# Designing a minibinder for a Yersinia pestis gp53-like domain

The surface covered by the binder was a patch of short strands and neighbouring loops on a gp53-like domain-containing protein from Yersinia pestis. All structures and outcomes described here were computed, and none was measured.

Target sequence: MTSADTGSLPSGGTAVAAAKLATPRAIGGTNFDGTGNITPALCTSASKLQTARTIAGVAFDGQSNIAIPAGNVGAYTKAEVDSRIAARGAKNTASKAARGWWKCGDTGVIFQWGTVGRGNDLPVTFPIAFPAACISVQISQNSSQYGSSSTSNISASGKNRTGFVSHIYTNEVGADWLAVGY

Starting sequence of the 92-residue minibinder: MKKLLEKKMKASDGSEYKIQIFRSEDYNGNPKDEFIVQLLDKDGNEFAVVYYDKNGEVTEYEIFDDEVTEEKLDKIIKDIADIVKEVIKENQ

Computed backbone of the complex, before any changes:
Amino acid sequence: MTSADTGSLPSGGTAVAAAKLATPRAIGGTNFDGTGNITPALCTSASKLQTARTIAGVAFDGQSNIAIPAGNVGAYTKAEVDSRIAARGAKNTASKAARGWWKCGDTGVIFQWGTVGRGNDLPVTFPIAFPAACISVQISQNSSQYGSSSTSNISASGKNRTGFVSHIYTNEVGADWLAVGY
Amino acid sequence: MKKLLEKKMKASDGSEYKIQIFRSEDYNGNPKDEFIVQLLDKDGNEFAVVYYDKNGEVTEYEIFDDEVTEEKLDKIIKDIADIVKEVIKENQ
């Protein structure tokens, strides 16, 4: 009696299909026997990456938390930022008056300004003394007159930490001055 | 210019100031008939300037300090008048 006599599959033959598995098997925690589609449970976690990767130079495989140093991303730490802010805490200060000054807190550079009346040789005292030196004084007449007769009628000399001498001939008008130093 | 006088003063409000008196010069350095009084606060900062003729009369002034009124300057001019006139008389 052959398998053709009974309409059965020959010994060693390959089945065309199976209606179901004889024993269900779990696929992702869901039993499957081939009689229907299944939807396995969503993978809600993994224990690790198969191959560790680096995140900003720090190895990570998901098994533990990592810390990324600020330097690995070209940043300052919170402490370094706070220190730089505190160092910049030497703010600019000023006396904003007709005769006044401005001081850079970072560099110690000082601008000072004021006025002086006309006069051949009038001493001018700065609102505050420069700690180290007066570098330059500029003086400009308060005049809209054009074509004044004197070519040497305004200048400044003798600058030091505390002042300078204004030179304005008496037929002129007074001047504003600006000084820079540290 | 030659400093003719320097003197510390006290205003009626108790504030301290200093005067410095000079005589104007022409382009050749010759004396003119004009005198200059610088008014300096206690820190040495000029807060006003007053110009006088040879008779001791005020011809011009300028105020540099926003806190100094013309009324305050007028009182100071009165207070220094005799000093300035004496300096002018001595330098004629």
């Amino acid at each position: 009696m052959t398998s053709a006599d009974t309409g059965s599959l020959p010994s060693g033959g390959t089945a065309v299909a199976a209606a179901k598995l004889a024993t269900p098997r779990a696929i992702g925690g869901t039993n499957f026997d081939g009689t229907g589609n299944i939807t396995p449970a969503l993978c809600t976690s993994a224990s690790k990456l198969q191959t560790a990767r680096t995140i900003a130079g720090v190895a990570f495989d998901g098994q533990s938390n990592i810390a990324i140093p600020a330097g690995n991303v070209g940043a300052y730490t919170k402490a370094e930022v706070d220190s730089r802010i505190a160092a910049r805490g030497a703010k600019n200060t000023a006396s904003k008056a007709a005769r006044g000054w401005w001081k850079c807190g970072d560099t110690g550079v000082i601008f000072q300004w004021g006025t002086v009346g006309r006069g051949n040789d009038l001493p001018v005292t700065f609102p505050i003394a420069f700690p180290a030196a007066c570098i330059s004084v500029q003086i400009s007449q308060n005049s809209s007159q054009y074509g004044s007769s004197s070519t040497s009628n305004i200048s400044a000399s003798g600058k030091n930490r505390t002042g300078f001498v204004s030179h304005i001939y008496t037929n002129e008008v007074g001047a504003d001055w600006l000084a820079v130093g540290y | 210019m030659k400093k003719l006088l320097e003197k510390k003063m006290k205003a009626s409000d108790g504030s301290e100031y200093k005067i410095q008196i000079f005589r104007s010069e022409d382009y050749n350095g010759n004396p003119k008939d004009e005198f200059i009084v610088q008014l300096l606060d206690k820190d040495g900062n000029e807060f006003a300037v007053v110009y006088y003729d040879k008779n001791g009369e005020v011809t011009e002034y300028e105020i540099f300090d926003d806190e100094v009124t013309e009324e305050k300057l007028d009182k100071i001019i009165k207070d220094i008048a005799d000093i300035v006139k004496e300096v002018i008389k001595e330098n004629q």

Every substitution was made in the binder, and each mutant was compared with the working design, the best one found up to that point. The starting design had no reliably modelled position on the target.

## The binder's loops and strands

I'd call aspartate 43 to isoleucine with phenylalanine 64 to isoleucine a loser for predicted binding. Both loop positions became branched and hydrophobic, but neither design docked convincingly, so contacts could not explain the loss.

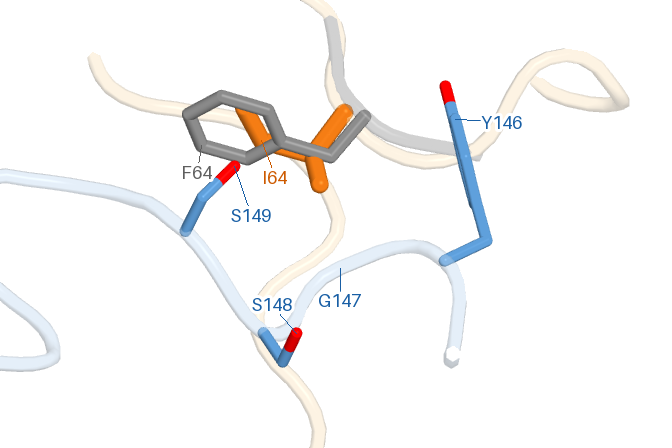
Phenylalanine 64 to isoleucine near target Tyr146 and Ser148, with the old binder laid onto the new pose (old side chain gray, new orange, target blue). Throughout, dashed lines are the polar contacts of just the one model drawn; the text counts only contacts that most of the models share.

Phenylalanine 22 to methionine with glutamate 34 to aspartate destabilized the modelled complex. A strand lost an aromatic ring and a loop acid became shorter, again without a trustworthy pose to interpret.

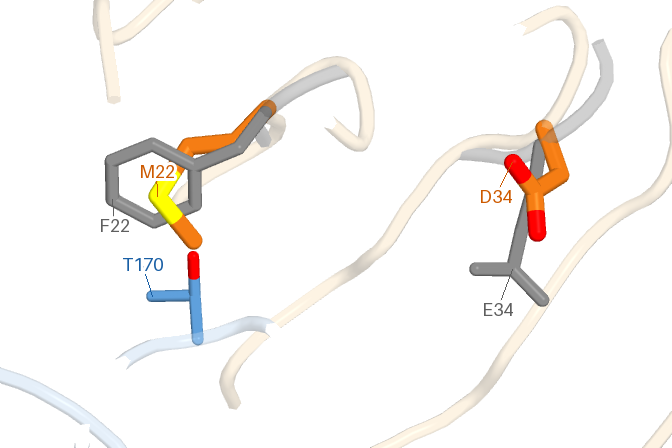
Phenylalanine 22 to methionine and glutamate 34 to aspartate near target Thr170, with the old binder laid onto the new pose.

Asparagine 45 to tryptophan with tyrosine 51 to glutamate was predicted to be affinity-lowering. This added bulk to a loop and charge to a strand, and docking stayed uncertain.

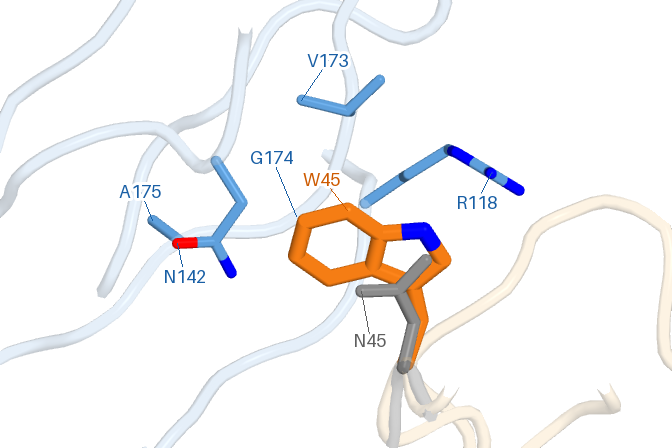
Asparagine 45 to tryptophan near target Arg118 and Asn142, with the old binder laid onto the new pose.

The mutant with phenylalanine 22 to alanine and tyrosine 51 to leucine seemed, by prediction, to bind less strongly than the working design. Both strand positions lost their rings, and no dependable interface emerged. The starting sequence therefore remained the working design.

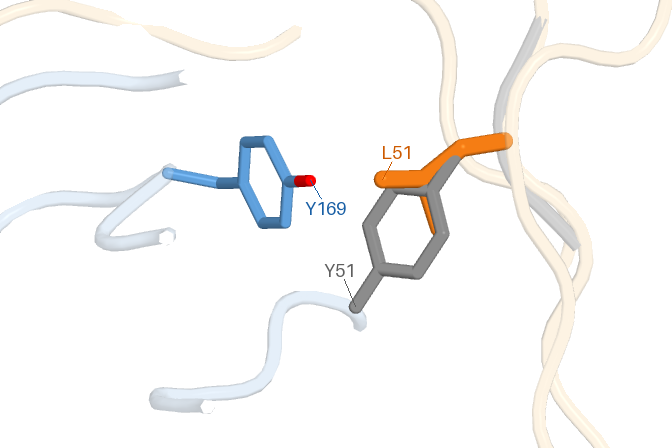
Tyrosine 51 to leucine near target Tyr169, with the old binder laid onto the new pose.

## The loops facing target Asn120 and Arg99

After glutamate 25 to arginine with aspartate 41 to glutamate, predicted affinity improved. A credible pose appeared, in which the backbone of binder Arg25 hydrogen-bonded to target Asn120, while binder Glu41 made no lasting contact. Removing an acid near target Asp121 may have helped, although neither substitution was tested alone. Both were carried forward.

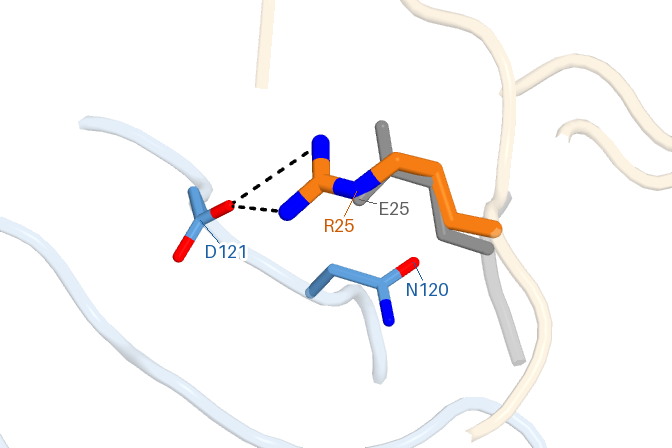
Glutamate 25 to arginine beside target Asn120 and Asp121.

I'd count methionine 1 to glycine, phenylalanine 22 to tyrosine and asparagine 45 to leucine, together, a winner for predicted binding. Binder Gly1 kept the backbone hydrogen bond to target Asp121 but gave up methionine's packing. Binder Tyr22 lay against target Leu122 and Pro123, as phenylalanine had.

Binder Leu45 retained asparagine's contact with target Arg99 and also reached target Pro127, a natural nonpolar partner for leucine. Binder Asp65 settled against that arginine too. The wider packing plausibly contributed, and all three substitutions entered the working design.

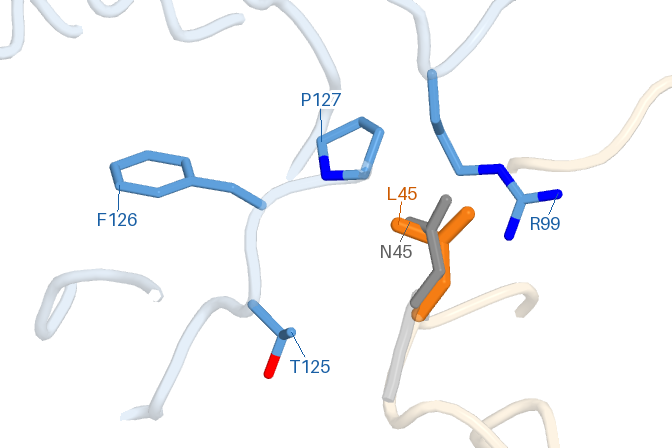
Asparagine 45 to leucine beside target Arg99 and Pro127.

## The target's strands and Arg118

Valine 49 to glutamate, glutamate 62 to methionine and glutamine 92 to asparagine greatly destabilized the predicted complex, leaving no reliable pose. Binder Val49 and Glu62 had only grazed the target around Gly117, and binder Gln92 had no persistent contact. A new charge at the interface may have been costly, but such light contacts explained little.

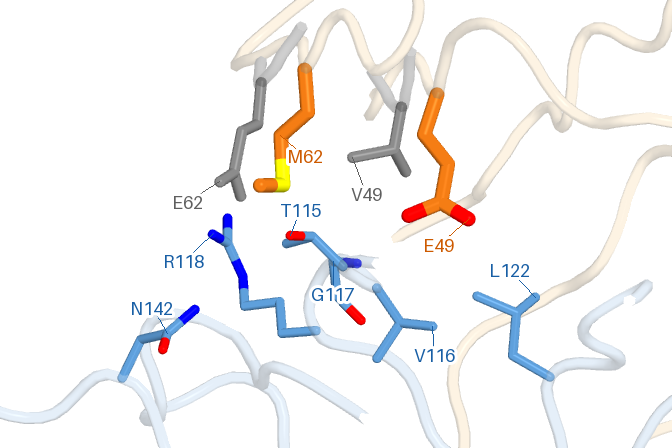
Glutamate 62 to methionine and valine 49 to glutamate near target Thr115, Gly117 and Arg118.

Serine 24 to asparagine with glutamate 46 to glutamine was computed to be roughly affinity-preserving. Where serine had brushed target Asn120, binder Asn24 hydrogen-bonded to its backbone and also touched target Thr170. Binder Gln46 kept its backbone bond to target Arg99, added hydrogen bonds to the backbone of target Pro123 and Thr125, and rested on target Val124. The extra contacts brought no clear gain, and neither substitution was adopted.

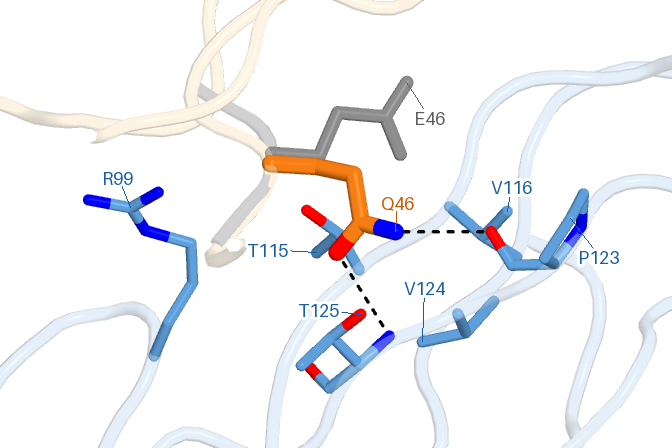
Glutamate 46 to glutamine beside target Arg99, Pro123, Val124 and Thr125.

With glutamate 34 to lysine and phenylalanine 47 to leucine, the binder appeared in the model to bind far less strongly than the working design. Binder Glu34 had formed a salt bridge with target Arg118, whereas binder Phe47 had only skimmed target Arg99. Placing lysine opposite arginine was the likelier reason that docking became unreliable.

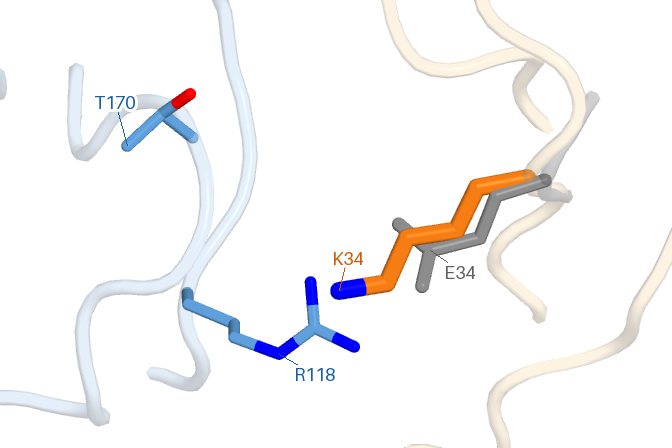
Glutamate 34 to lysine near target Arg118 and Thr170, with the mutant laid onto the earlier design's pose.

Following tyrosine 27 to glycine with tyrosine 51 to phenylalanine, expected affinity fell sharply and the pose became uncertain. Binder Tyr51 had lain against target Arg118 and hydrogen-bonded to its backbone, a bond that phenylalanine has no hydroxyl to make. Binder Tyr27 had made only a glancing contact with target Asn153, though glycine could also have loosened its loop.

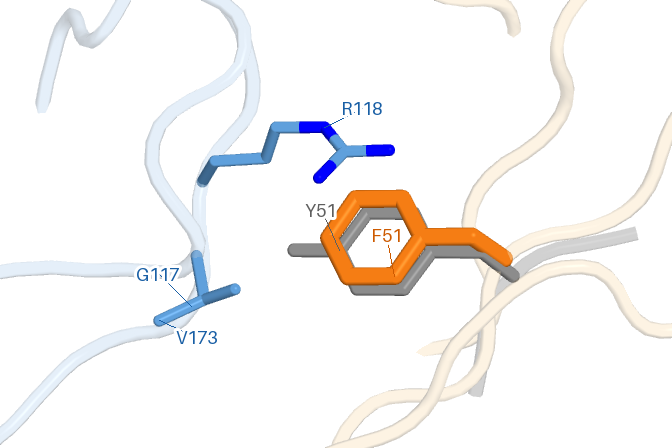
Tyrosine 51 to phenylalanine near target Gly117 and Arg118.

## The binder loops around positions 25 and 45

I'd call aspartate 26 to glutamine with leucine 45 to tyrosine a heavy loser for predicted binding. Binder Asp26 had lightly touched target Asn120 and Tyr169, and binder Leu45 had fitted against target Arg99 and Pro127. The mutant had no dependable pose, perhaps because tyrosine was too bulky for that site.

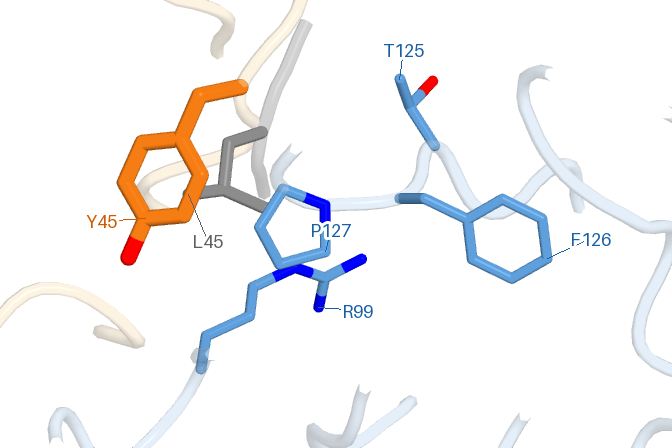
Leucine 45 to tyrosine near target Arg99 and Pro127.

Arginine 25 to asparagine with leucine 45 to alanine strongly destabilized the computed complex, which lost its defined pose. Binder Arg25 had both leaned on and bonded to target Asn120, and alanine was probably too short to replace leucine against target Pro127. Since asparagine at binder position 45 had also supported docking, that site may have favored a medium-sized side chain.

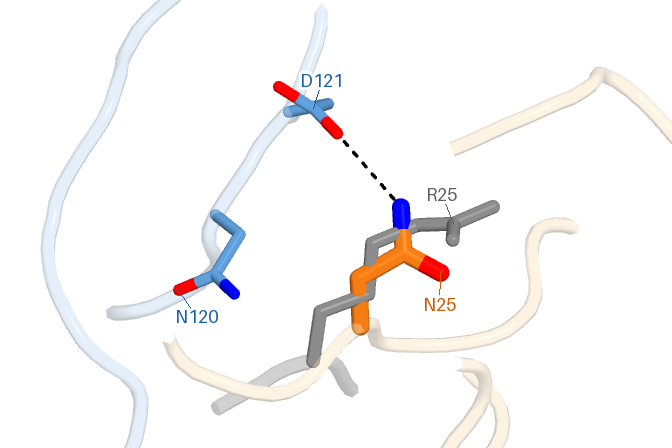
Arginine 25 to asparagine near target Asn120 and Asp121.

Arginine 25 to glutamate with glutamate 46 to glutamine was predicted to be affinity-enhancing, and both were carried forward. Binder Glu25, the starting residue restored, kept the backbone bond to target Asn120 despite losing arginine's packing and sitting near the like charge of target Asp121. Arginine was therefore not required for the pose.

Binder Gln46 kept its backbone bond to target Arg99, again bonded to the backbone of target Pro123 and Thr125, and lay against target Val124 and Thr125. An amide can donate hydrogen bonds to backbone carbonyls, which a carboxylate cannot. That offered a plausible explanation, although the same substitution had been neutral alongside binder Asn24.

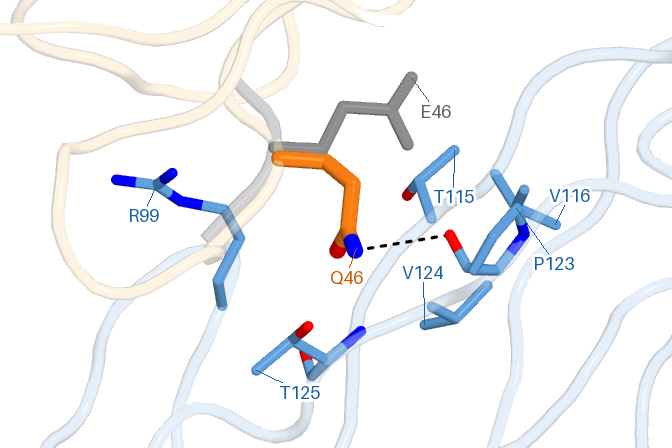
Glutamate 46 to glutamine beside target Pro123, Val124 and Thr125.

## The aromatic contacts and the rim

The mutant with tyrosine 22 to leucine, tyrosine 27 to glutamate and glutamate 41 to aspartate seemed, in the model, to bind much less strongly than the working design. Binder Leu22 held target Leu122 but lost Pro123, and binder Glu27 held target Tyr169 but lost Thr151. Binder Asp41 lacked the salt bridge that Glu41 had by then formed with target Arg99. Binder Ser24 and Lys32 also lost contacts with target Thr170 and Asn171, respectively. Each replacement was smaller, suggesting that reach mattered.

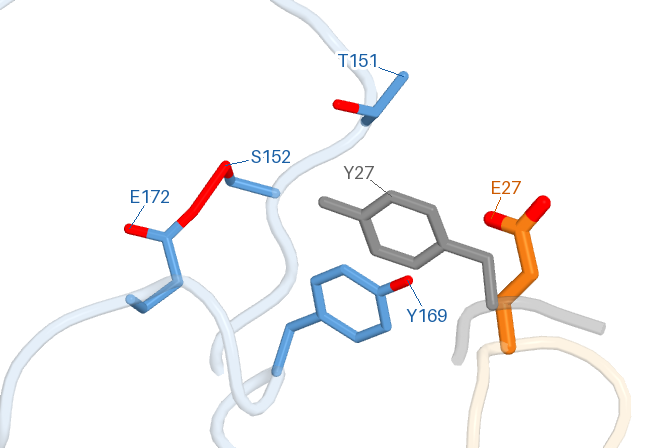
Tyrosine 27 to glutamate near target Thr151 and Tyr169.

After phenylalanine 47 to glutamine with phenylalanine 64 to valine, predicted affinity was greatly reduced. Binder position 47 lost only a faint contact with target Arg99. Binder Phe64, however, had spanned target Arg99, Thr115 and Val116, whereas valine reached only Thr115. Binder Gln38 also slipped off target Leu122. New contacts with target Ala98 and Thr125 apparently could not compensate.

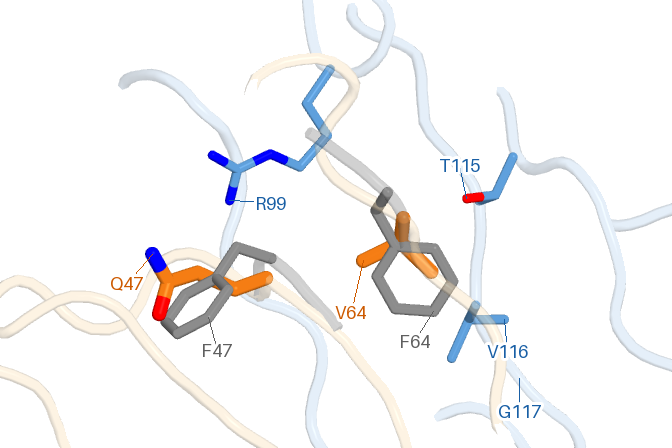
Phenylalanine 64 to valine and phenylalanine 47 to glutamine near target Arg99, Thr115 and Val116.

I'd rate lysine 32 to leucine with glycine 44 to threonine a major loser for predicted binding. Binder Lys32 had hydrogen-bonded to target Thr170 and Asn171, but nonpolar leucine merely grazed Thr170. Binder Thr44 pressed against target Thr125 in place of glycine's backbone bond, and binder Gln46 lost its own bond to that residue. The added side chain may have disturbed a close backbone approach.

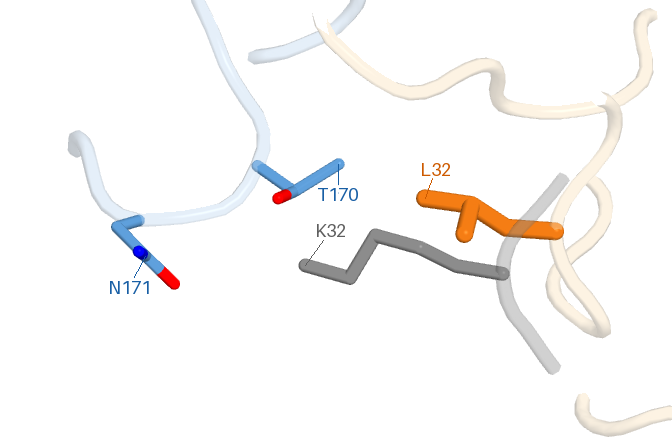
Lysine 32 to leucine near target Thr170 and Asn171.

Glutamate 34 to aspartate, tyrosine 51 to tryptophan and glutamate 60 to valine severely destabilized the modelled complex, and no credible pose remained. All three original residues had engaged target Arg118, the glutamates through salt bridges and the tyrosine through packing and a hydrogen bond. Shortening one acid, removing the other and enlarging the ring probably dismantled this cluster.

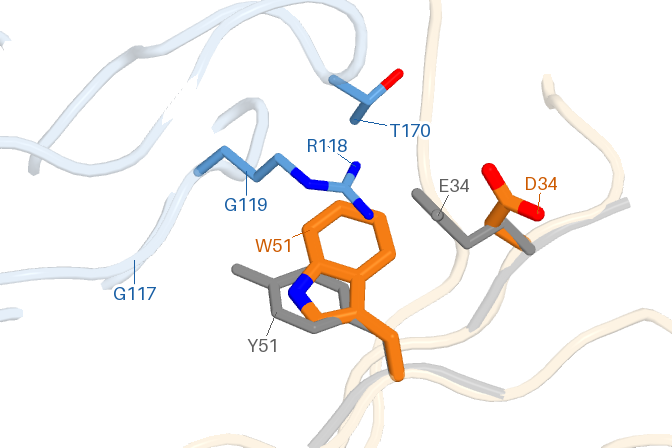
Tyrosine 51 to tryptophan and glutamate 34 to aspartate near target Arg118, with the mutant laid onto the earlier design's pose.

Arginine 23 to tyrosine with lysine 32 to aspartate was computed to be affinity-lowering. Binder position 23 lost its slight contact with target Asn120, and binder Asp32 bonded to target Thr170 but no longer to Asn171. Binder Glu25 lost its bond to target Asn120 and binder Ser24 left target Thr170, while new bonds from binder Gly1 and Gln46 seemingly did not make up the difference. As with leucine, binder position 32 may have missed lysine's long, polar reach.

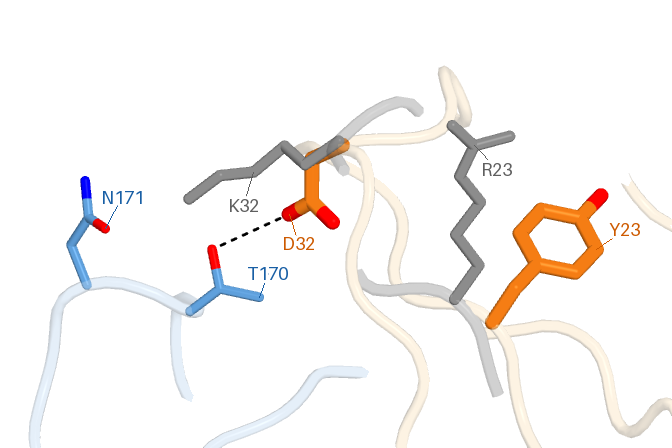
Lysine 32 to aspartate and arginine 23 to tyrosine, with target Thr170 and Asn171.

## The interface as a whole

The best design was the mutant that combined arginine 25 to glutamate with glutamate 46 to glutamine. It differed from the start at binder Gly1, Tyr22, Glu41, Leu45 and Gln46, had a confidently modelled interface and was predicted to bind far better.

Final sequence: GKKLLEKKMKASDGSEYKIQIYRSEDYNGNPKDEFIVQLLEKDGLQFAVVYYDKNGEVTEYEIFDDEVTEEKLDKIIKDIADIVKEVIKENQ

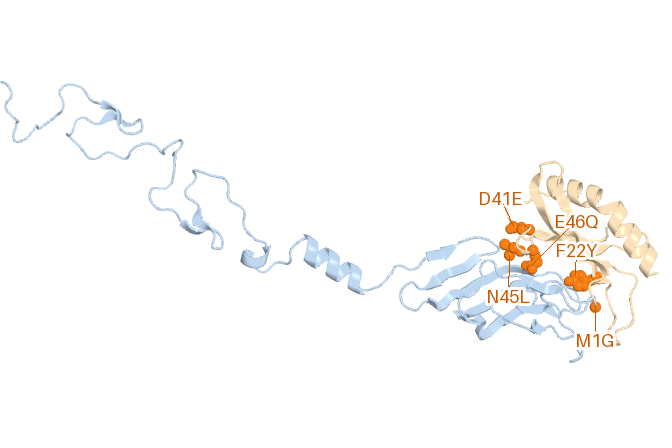
The final complex, with the target pale blue, the binder pale orange and side chains that differ from the start as orange spheres.

Because substitutions always came in groups, the preferences of individual positions remained inferences. The predictions favored surrounding both target arginines with acids and packing partners: binder Glu34, Glu60 and Tyr51 at Arg118, and binder Glu41, Asp65, Phe64 and medium-sized Leu45 at Arg99.

Along the target strand from Leu122 to Thr125, they favored an aromatic ring at binder position 22, packing from Ile36 and Gln38, an amide at 46 and glycine at 44. At the rim, they favored binder Tyr27 against target Thr151 and Tyr169, and binder Lys32 reaching target Thr170 and Asn171.

The changes to avoid, according to the predictions, were a positive charge facing target Arg118, shorter salt-bridging acids, loss of the binder's Tyr51 hydroxyl or contacting rings, and very large or very small side chains at binder position 45.